# Mutating an antibody Fv against a DUF2249 protein

A cysteine in a proline-rich loop, just ahead of a helix, marked the binding site on this DUF2249 domain-containing protein from Gammaproteobacteria. All structures and binding effects described here were computed, not measured.

Target sequence: MELDVSELEPCEPMMQIRAALEQLTVGESLVVYHRMEPVLLYPTLEQHGFSWRCETGVSHPVKLTIWRSA

Starting Fv: VH: EVQLVESGGGLIQPGGSLRLSCAASGFTIRDFLMSWVRQAPGKGLEWVSVILFEGLTVYADSVKGRFTISRDNSKNTLYLQMSSLRAEDTAVYYCARLDDSFLGYWGQGTMVTVSS VL: DIQMTQSPFTLSASVGDRVTITCRASQSVRNNLNWYQQKPGKAPKLLIYAASTLQSGVPSRFSGSESGTDFTLTISSLQPEDFATYYCQQMRNFPLTFGQGTKVEIK

Computed backbone of the complex, before any changes:
């Protein structure tokens, strides 16, 4: 599952990421392309049993991959 | 139009308590991350606290255990409950809305003076 | 904690000058760096987020750049309304620290 939020208006990225996470199943990954690392989302991800990896410098400033921890 | 209006500042003695309010309009406070930032007279900006989704909160070490950030979604209002106040807590306190990872909207601030 | 060190603390300039303000992070903050402008008696106003993205409604004479842990705010041609104090802020790790500010004064 891929989601490009890098050109969205402020607050739209967070809403779309949270909506996509509600649909995410075990064994599936969400790949998010973003203009800025959404560090303030991470405590919520941890609380809800998600793991993530953030990479920089490919096609977008931020590539964030999110999956269920198990 | 997004607006944030702080209130509840005033003069208080050391060790006292005070609750700041931030009335939000033009958006639903539940849908956003919200923060308090303070500025001592003649000094720079200092981040105080943030309230995240689902009631998660993070505090600066200087206020941890003494301040509590909260919101009342039915009143569209953010709060900062301050206790065990010290002279170094003297500052203008700003309420701000986080747009993803930046403070996009700020109130005009409310002054808290902690003095004997 | 990540310390943000701004320089200079105070800068005197004339209208029309190119002004450069530097902010150094004590460790990598990637592009999680914002710039704010504050005029006396007013709340701060966001200028730039993600190191180089200009906020809507901010004049194009403002720009931001980064090199490693060094961040620069540039005003290409200083205007009378730009006399203010400028703050950087990192949003990479808690606590969400600001630089100490740079006051831009009229020469």
């Amino acid at each position: 599952m891929e989601l490009d939020v890098s050109e969205l208006e402020p607050c739209e990225p967070m809403m779309q990421i949270r909506a996509a996470l509600e649909q995410l199943t075990v064994g599936e990954s969400l790949v998010v392309y973003h203009r800025m690392e959404p560090v303030l989302l991470y405590p919520t991800l941890e609380q809800h049993g998600f793991s993530w990896r953030c990479e920089t410098g490919v096609s977008h400033p931020v590539k964030l991959t999110i999956w269920r921890s198990a | 139009e997004v607006q944030l209006v702080e209130s509840g500042g005033g003069l208080i003695q050391p060790g006292g308590s005070l609750r700041l309010s931030c009335a939000a309009s033009g958006f639903t406070i539940r849908d956003f991350l919200m923060s308090w930032v303070r500025q001592a007279p003649g000094k720079g900006l200092e981040w105080v606290s943030v309230i995240l989704f689902e009631g998660l909160t993070v505090y600066a070490d200087s206020v941890k255990g003494r301040f509590t950030i909260s919101r009342d979604n039915s009143k569209n209002t953010l709060y900062l409950q301050m206790s065990s106040l010290r002279a170094e807590d003297t500052a203008v306190y700003y309420c701000a809305r986080l747009d993803d990872s930046f403070l996009g909207y700020w109130g005009q601030g409310t002054m808290v003076t902690v003095s004997s | 904690d990540i310390q943000m060190t701004q320089s200079p603390f105070t800068l005197s300039a004339s209208v029309g000058d190119r002004v450069t303000i530097t902010c150094r992070a004590s460790q990598s903050v990637r592009n999680n760096l914002n710039w704010y402008q504050q005029k006396p008696g007013k709340a701060p106003k966001l200028l730039i987020y993600a190191a180089s993205t200009l906020q809507s409604g901010v004049p194009s004479r403002f720009s931001g750049s980064e090199s490693g842990t060094d961040f620069t705010l540039t005003i290409s041609s200083l205007q009378p309304e730009d006399f203010a104090t400028y703050y950087c802020q990192q949003m990479r790790n808690f606590p969400l620290t600001f630089g100490q500010g740079t006051k831009v004064e009229i020469k």

Antibody residues carry H: or L: for the heavy or light chain, and target residues have no prefix. Numbering is sequential along each chain and follows no antibody scheme.

In the starting model, CDR-H3 lay against P10, C11, P13 and M36, while CDR-H2 covered helical residues including M14, R18, P43 and Q47. The light chain met the R35–E37 loop, and both chains converged on L40.

## H:L33I

The H:L33I mutation was predicted to be neutral and was not kept. Either isomer at this CDR-H1 position rested against L40, suggesting that this hydrophobic contact accepted a shifted branch point.

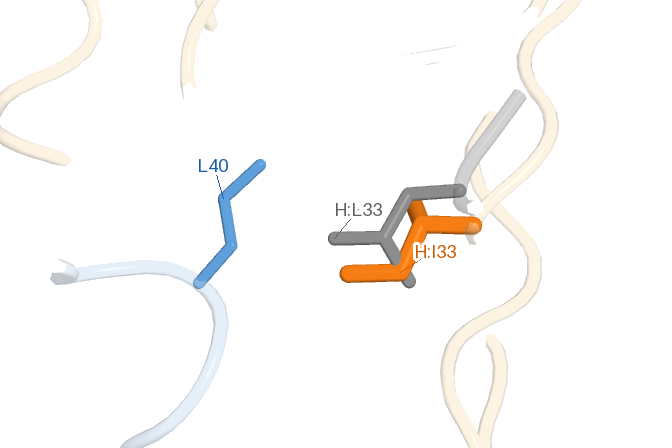
H:L33I beside L40, with the old side chain in gray, the new one in orange and the target in blue. Each close-up shows one of several predicted models, with close polar atoms joined by dashes; the text goes by what most predictions agree on, which may be fewer bonds.

## H:F53I/H:D99G/L:R30K

Combining H:F53I, H:D99G and L:R30K was predicted to be severely damaging. The original residues had supplied a ring against M14 and R18, a contact with P10 and a salt bridge to E37, respectively. The mutant could not be placed reliably on the target, so neither a lost contact nor a single mutation could be blamed.

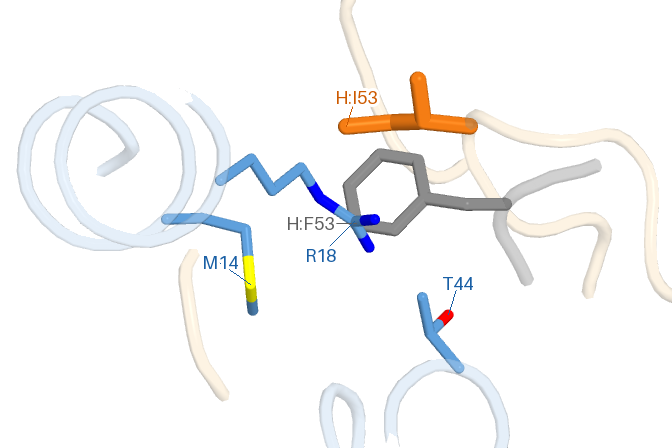
H:F53I with M14, R18 and T44.

## H:D99N

In CDR-H3, H:D99N was predicted to be beneficial, giving the best design so far. Aspartate had touched P10, whereas asparagine lay against C11. Its neighbour H:D100 traded P13 for C11 and M14. Removing one of two adjacent negative charges may have let the loop settle more comfortably.

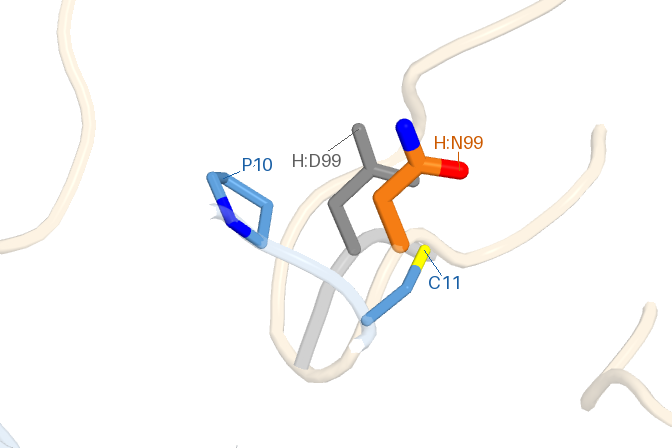
H:D99N beside P10 and C11.

## H:E54G

Adding H:E54G was predicted to be advantageous, and it was carried forward. The CDR-H2 glutamate had leaned on H48; glycine instead made a backbone hydrogen bond to Q47. H:F53 also gained packing and a backbone hydrogen bond with T44, although H:L98 eased away from L40. Losing the side chain probably let the main chain approach the helix.

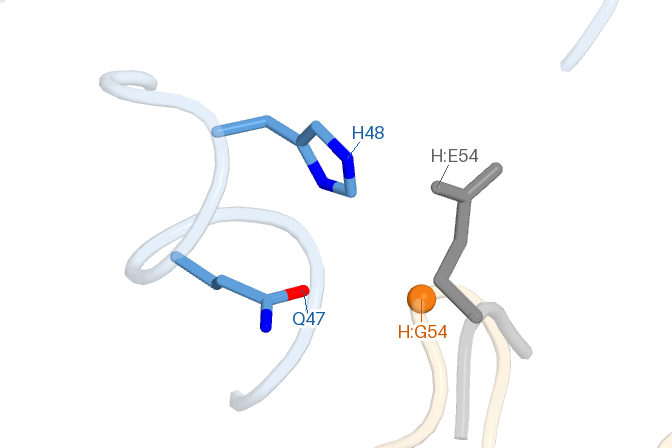
H:E54G with Q47 and H48.

## H:S101N

H:S101N was predicted to be tolerated, with no gain, and was not adopted here. Serine and asparagine at this CDR-H3 position both sat against M36, and the amide found no new hydrogen bond with the target.

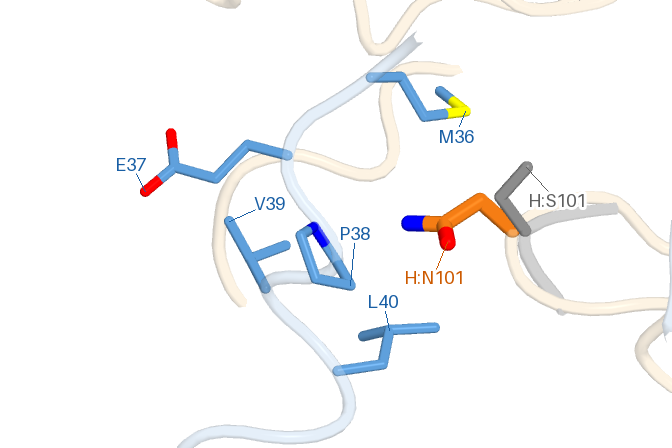
H:S101N along the target stretch from M36 to L40.

## H:L98V/L:R30E/L:Y49H

The mutant H:L98V/L:R30E/L:Y49H was predicted to be deleterious. Reversing the charge of L:R30 removed its salt bridge to E37. Histidine in place of L:Y49 lost the hydrogen bond to R35 and most of the contact with P10, while H:V98, like the leucine, only grazed L40. H:D100 also let go of M14. Any of these losses could have contributed.

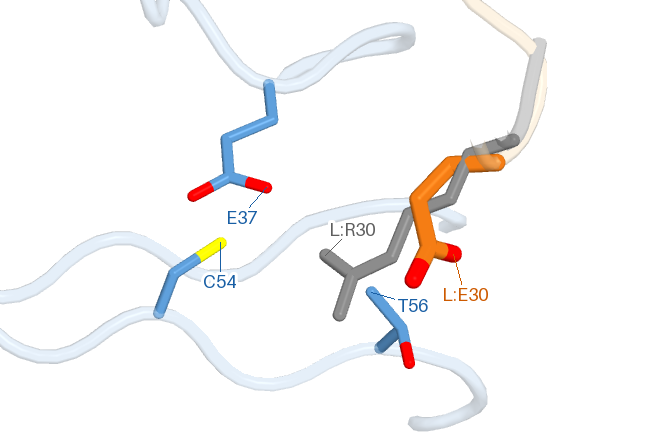
L:R30E with E37, C54 and T56.

## H:L56N

H:L56N, in CDR-H2, was predicted to be strongly deleterious. Leucine had packed against P43 and Q47, but asparagine scarcely reached either. A proline ring and the methylenes of glutamine offer a nonpolar surface, which a polar amide presumably covered poorly.

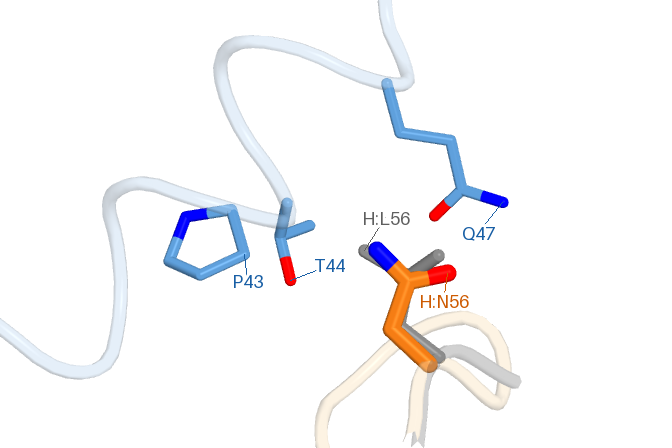
H:L56N facing P43, T44 and Q47.

## H:D100E

Lengthening a CDR-H3 side chain with H:D100E was predicted to be highly damaging. In the best design so far, the aspartate packed against C11 and M14 and hydrogen-bonded to the backbone of both. Glutamate touched P13 and M14 but made neither bond, and the H:G54 bond to Q47 also disappeared. With charge unchanged, the likely problem was reach: one extra methylene spoiled the fit at the start of the helix.

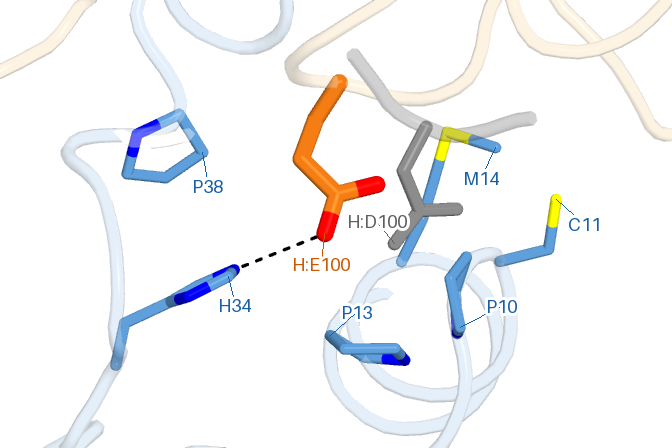
H:D100E among target residues including C11, P13 and M14.

## L:Y49L

The framework mutation L:Y49L was predicted to be severely deleterious. Tyrosine had lain against P10 and hydrogen-bonded to R35; leucine merely brushed P10. H:D100 also lost its hold on C11. Aromatic rings pack well against proline, and this one may have helped position the target loop against CDR-H3.

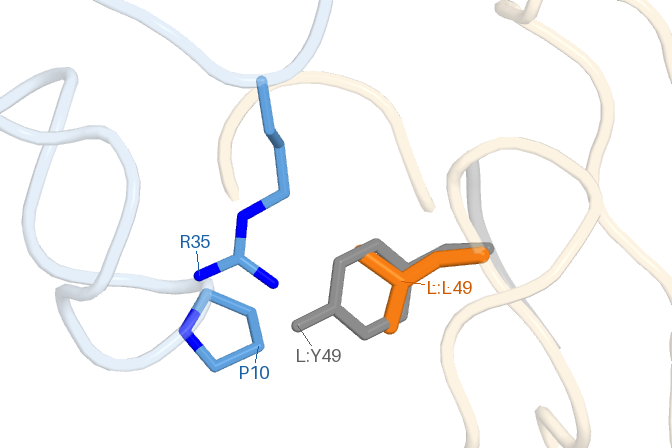
L:Y49L with P10 and R35.

## H:L56I/H:S101N/L:N32H

Together, H:L56I, H:S101N and L:N32H were predicted to be beneficial, and all three entered the best design so far. H:I56 retained P43 and Q47 and added T44. In CDR-L1, L:H32 preserved asparagine's contact with M36 and hydrogen bond to the E37 backbone, while adding packing against E37 and V39. H:N101 stayed on M36.

Since H:S101N alone had been neutral, broader packing at the other two positions was a plausible explanation, though neither mutation was tested separately. L:Y49 lost its bond to R35, suggesting that this bond was dispensable.

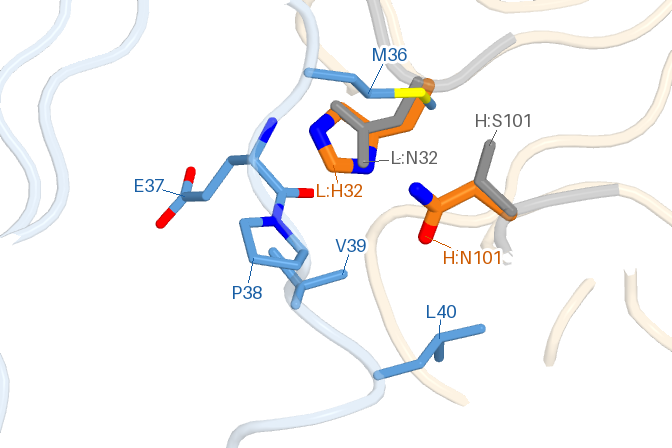
L:N32H and H:S101N beside the target stretch from M36 to L40.

## H:D100L

H:D100L was predicted to be very damaging. Leucine touched M14, H34, M36 and P38 but could not replace aspartate's hydrogen bonds to the target backbone. H:N99 came away from C11, and L:Y49 from P10. Neither the new hydrophobic contacts nor a new salt bridge from H:D31 to R18 compensated, again pointing to a need for a short, polar side chain.

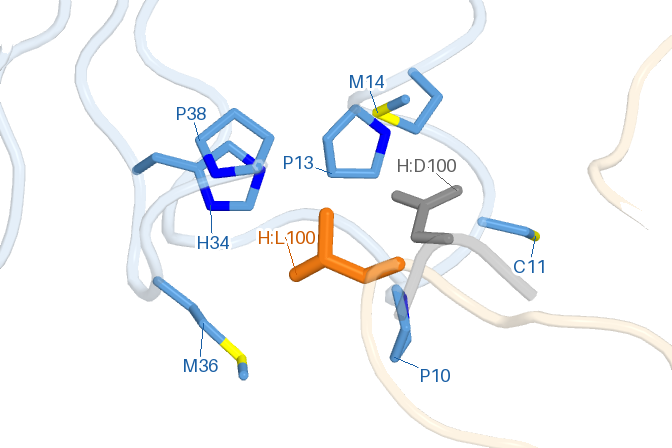
H:D100L among target residues including C11, M14, H34, M36 and P38.

## H:N99D

The reversion H:N99D was predicted to be deleterious, so asparagine stayed. Both residues touched C11, but with aspartate restored, H:D100 lost its packing against C11 and M14 and its bond to the M14 backbone. This supported the idea that asparagine helped mainly by letting its neighbour sit well.

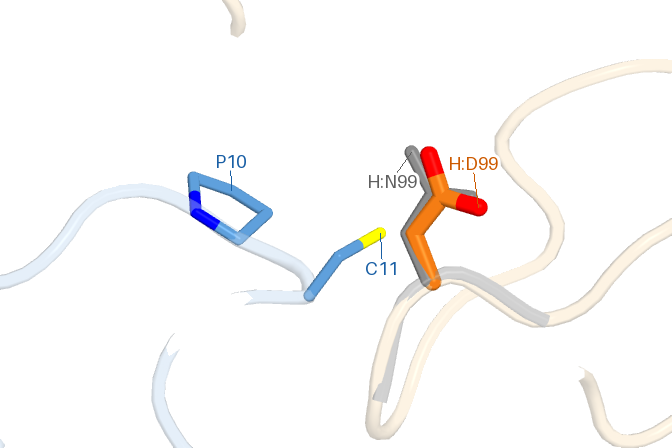
H:N99D beside P10 and C11.

## H:D31T/H:F53W/H:G54V

As a set, H:D31T/H:F53W/H:G54V was predicted to be strongly deleterious. H:T31, like the aspartate, hardly touched R18. Tryptophan kept M14 and R18 and reached L41, but gave up the packing and backbone bond with T44. Valine met T44 and H48 at the expense of glycine's bond to Q47, and H:D100 lost its bond to M14. Extra bulk may have displaced the CDR-H2 backbone, although the individual effects could not be separated.

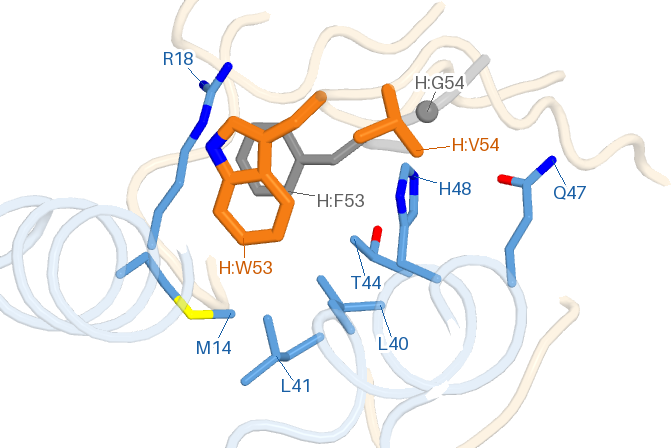
H:F53W and H:G54V with target residues including M14, R18, L41, T44, Q47 and H48.

## H:L33Y

Introducing a ring with H:L33Y was predicted to be severely damaging. Tyrosine kept leucine's contact with L40, hydrogen-bonded to that residue's backbone and reached M14. Meanwhile, H:D100 lost both its packing and its bond with M14. Unlike the tolerated isoleucine, tyrosine seemed large enough to intrude on a more valuable interaction.

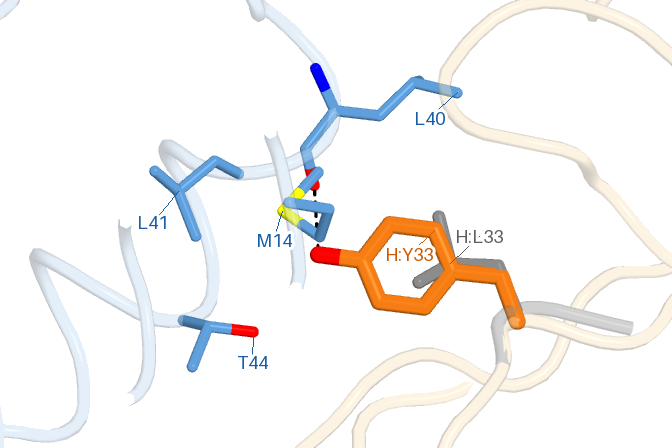
H:L33Y with M14, L40, L41 and T44.

## L:Q55H

In CDR-L2, L:Q55H was predicted to be neutral and was set aside. Neither residue made a lasting contact with the target, consistent with a position outside the interface.

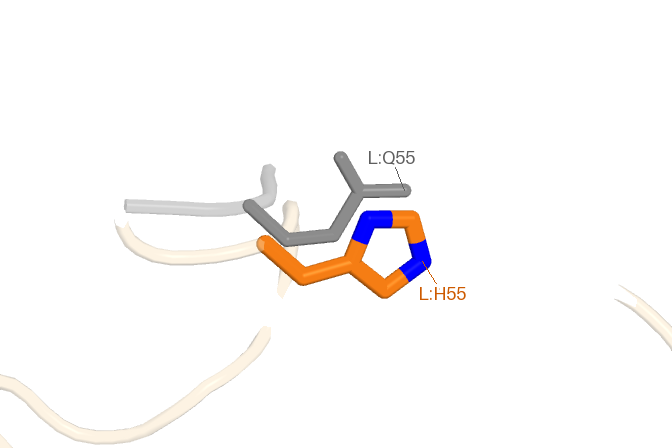
L:Q55H, with no target residue near enough to be drawn.

## H:D31E

H:D31E was predicted to be tolerated without benefit, and aspartate was retained. Both acids at this CDR-H1 position only skimmed R18, and the extra length produced no salt bridge.

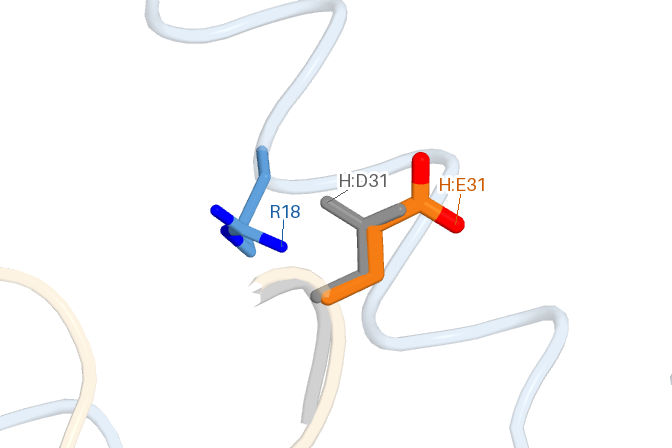
H:D31E near R18.

## The final design and what the target wants

The best design overall carried H:E54G/H:L56I/H:D99N/H:S101N/L:N32H. It was predicted to be far better than the starting Fv, and its interface was modelled with confidence.

Final Fv: VH: EVQLVESGGGLIQPGGSLRLSCAASGFTIRDFLMSWVRQAPGKGLEWVSVILFGGITVYADSVKGRFTISRDNSKNTLYLQMSSLRAEDTAVYYCARLNDNFLGYWGQGTMVTVSS VL: DIQMTQSPFTLSASVGDRVTITCRASQSVRNHLNWYQQKPGKAPKLLIYAASTLQSGVPSRFSGSESGTDFTLTISSLQPEDFATYYCQQMRNFPLTFGQGTKVEIK

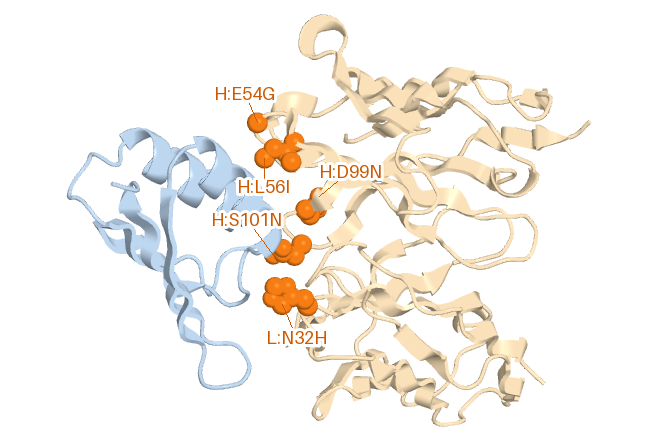
The final complex, with the target in pale blue, the binder in pale orange and the mutated side chains as orange spheres.

At the cysteine loop, the predictions favored the short carboxylate of H:D100 reaching the backbone of C11 and M14, with neutral H:N99 beside it and the ring of L:Y49 against P10. Along the helices, they favored H:G54, whose backbone reached Q47, and an aliphatic side chain such as H:I56 over P43. A modest aliphatic residue like H:L33 suited L40.

The favored design also placed H:F53 against M14, R18 and T44, L:H32 against M36, E37 and V39, and the positive charges of L:R30 and L:R92 beside E37, though none of these was tested alone.

The predictions argued against lengthening H:D100 or making it hydrophobic, restoring the acid at H:N99, replacing the L:Y49 ring with leucine, or putting an amide over P43. Added bulk near M14 or in CDR-H2 was also disfavored: new contacts did not pay when they cost the existing backbone hydrogen bonds.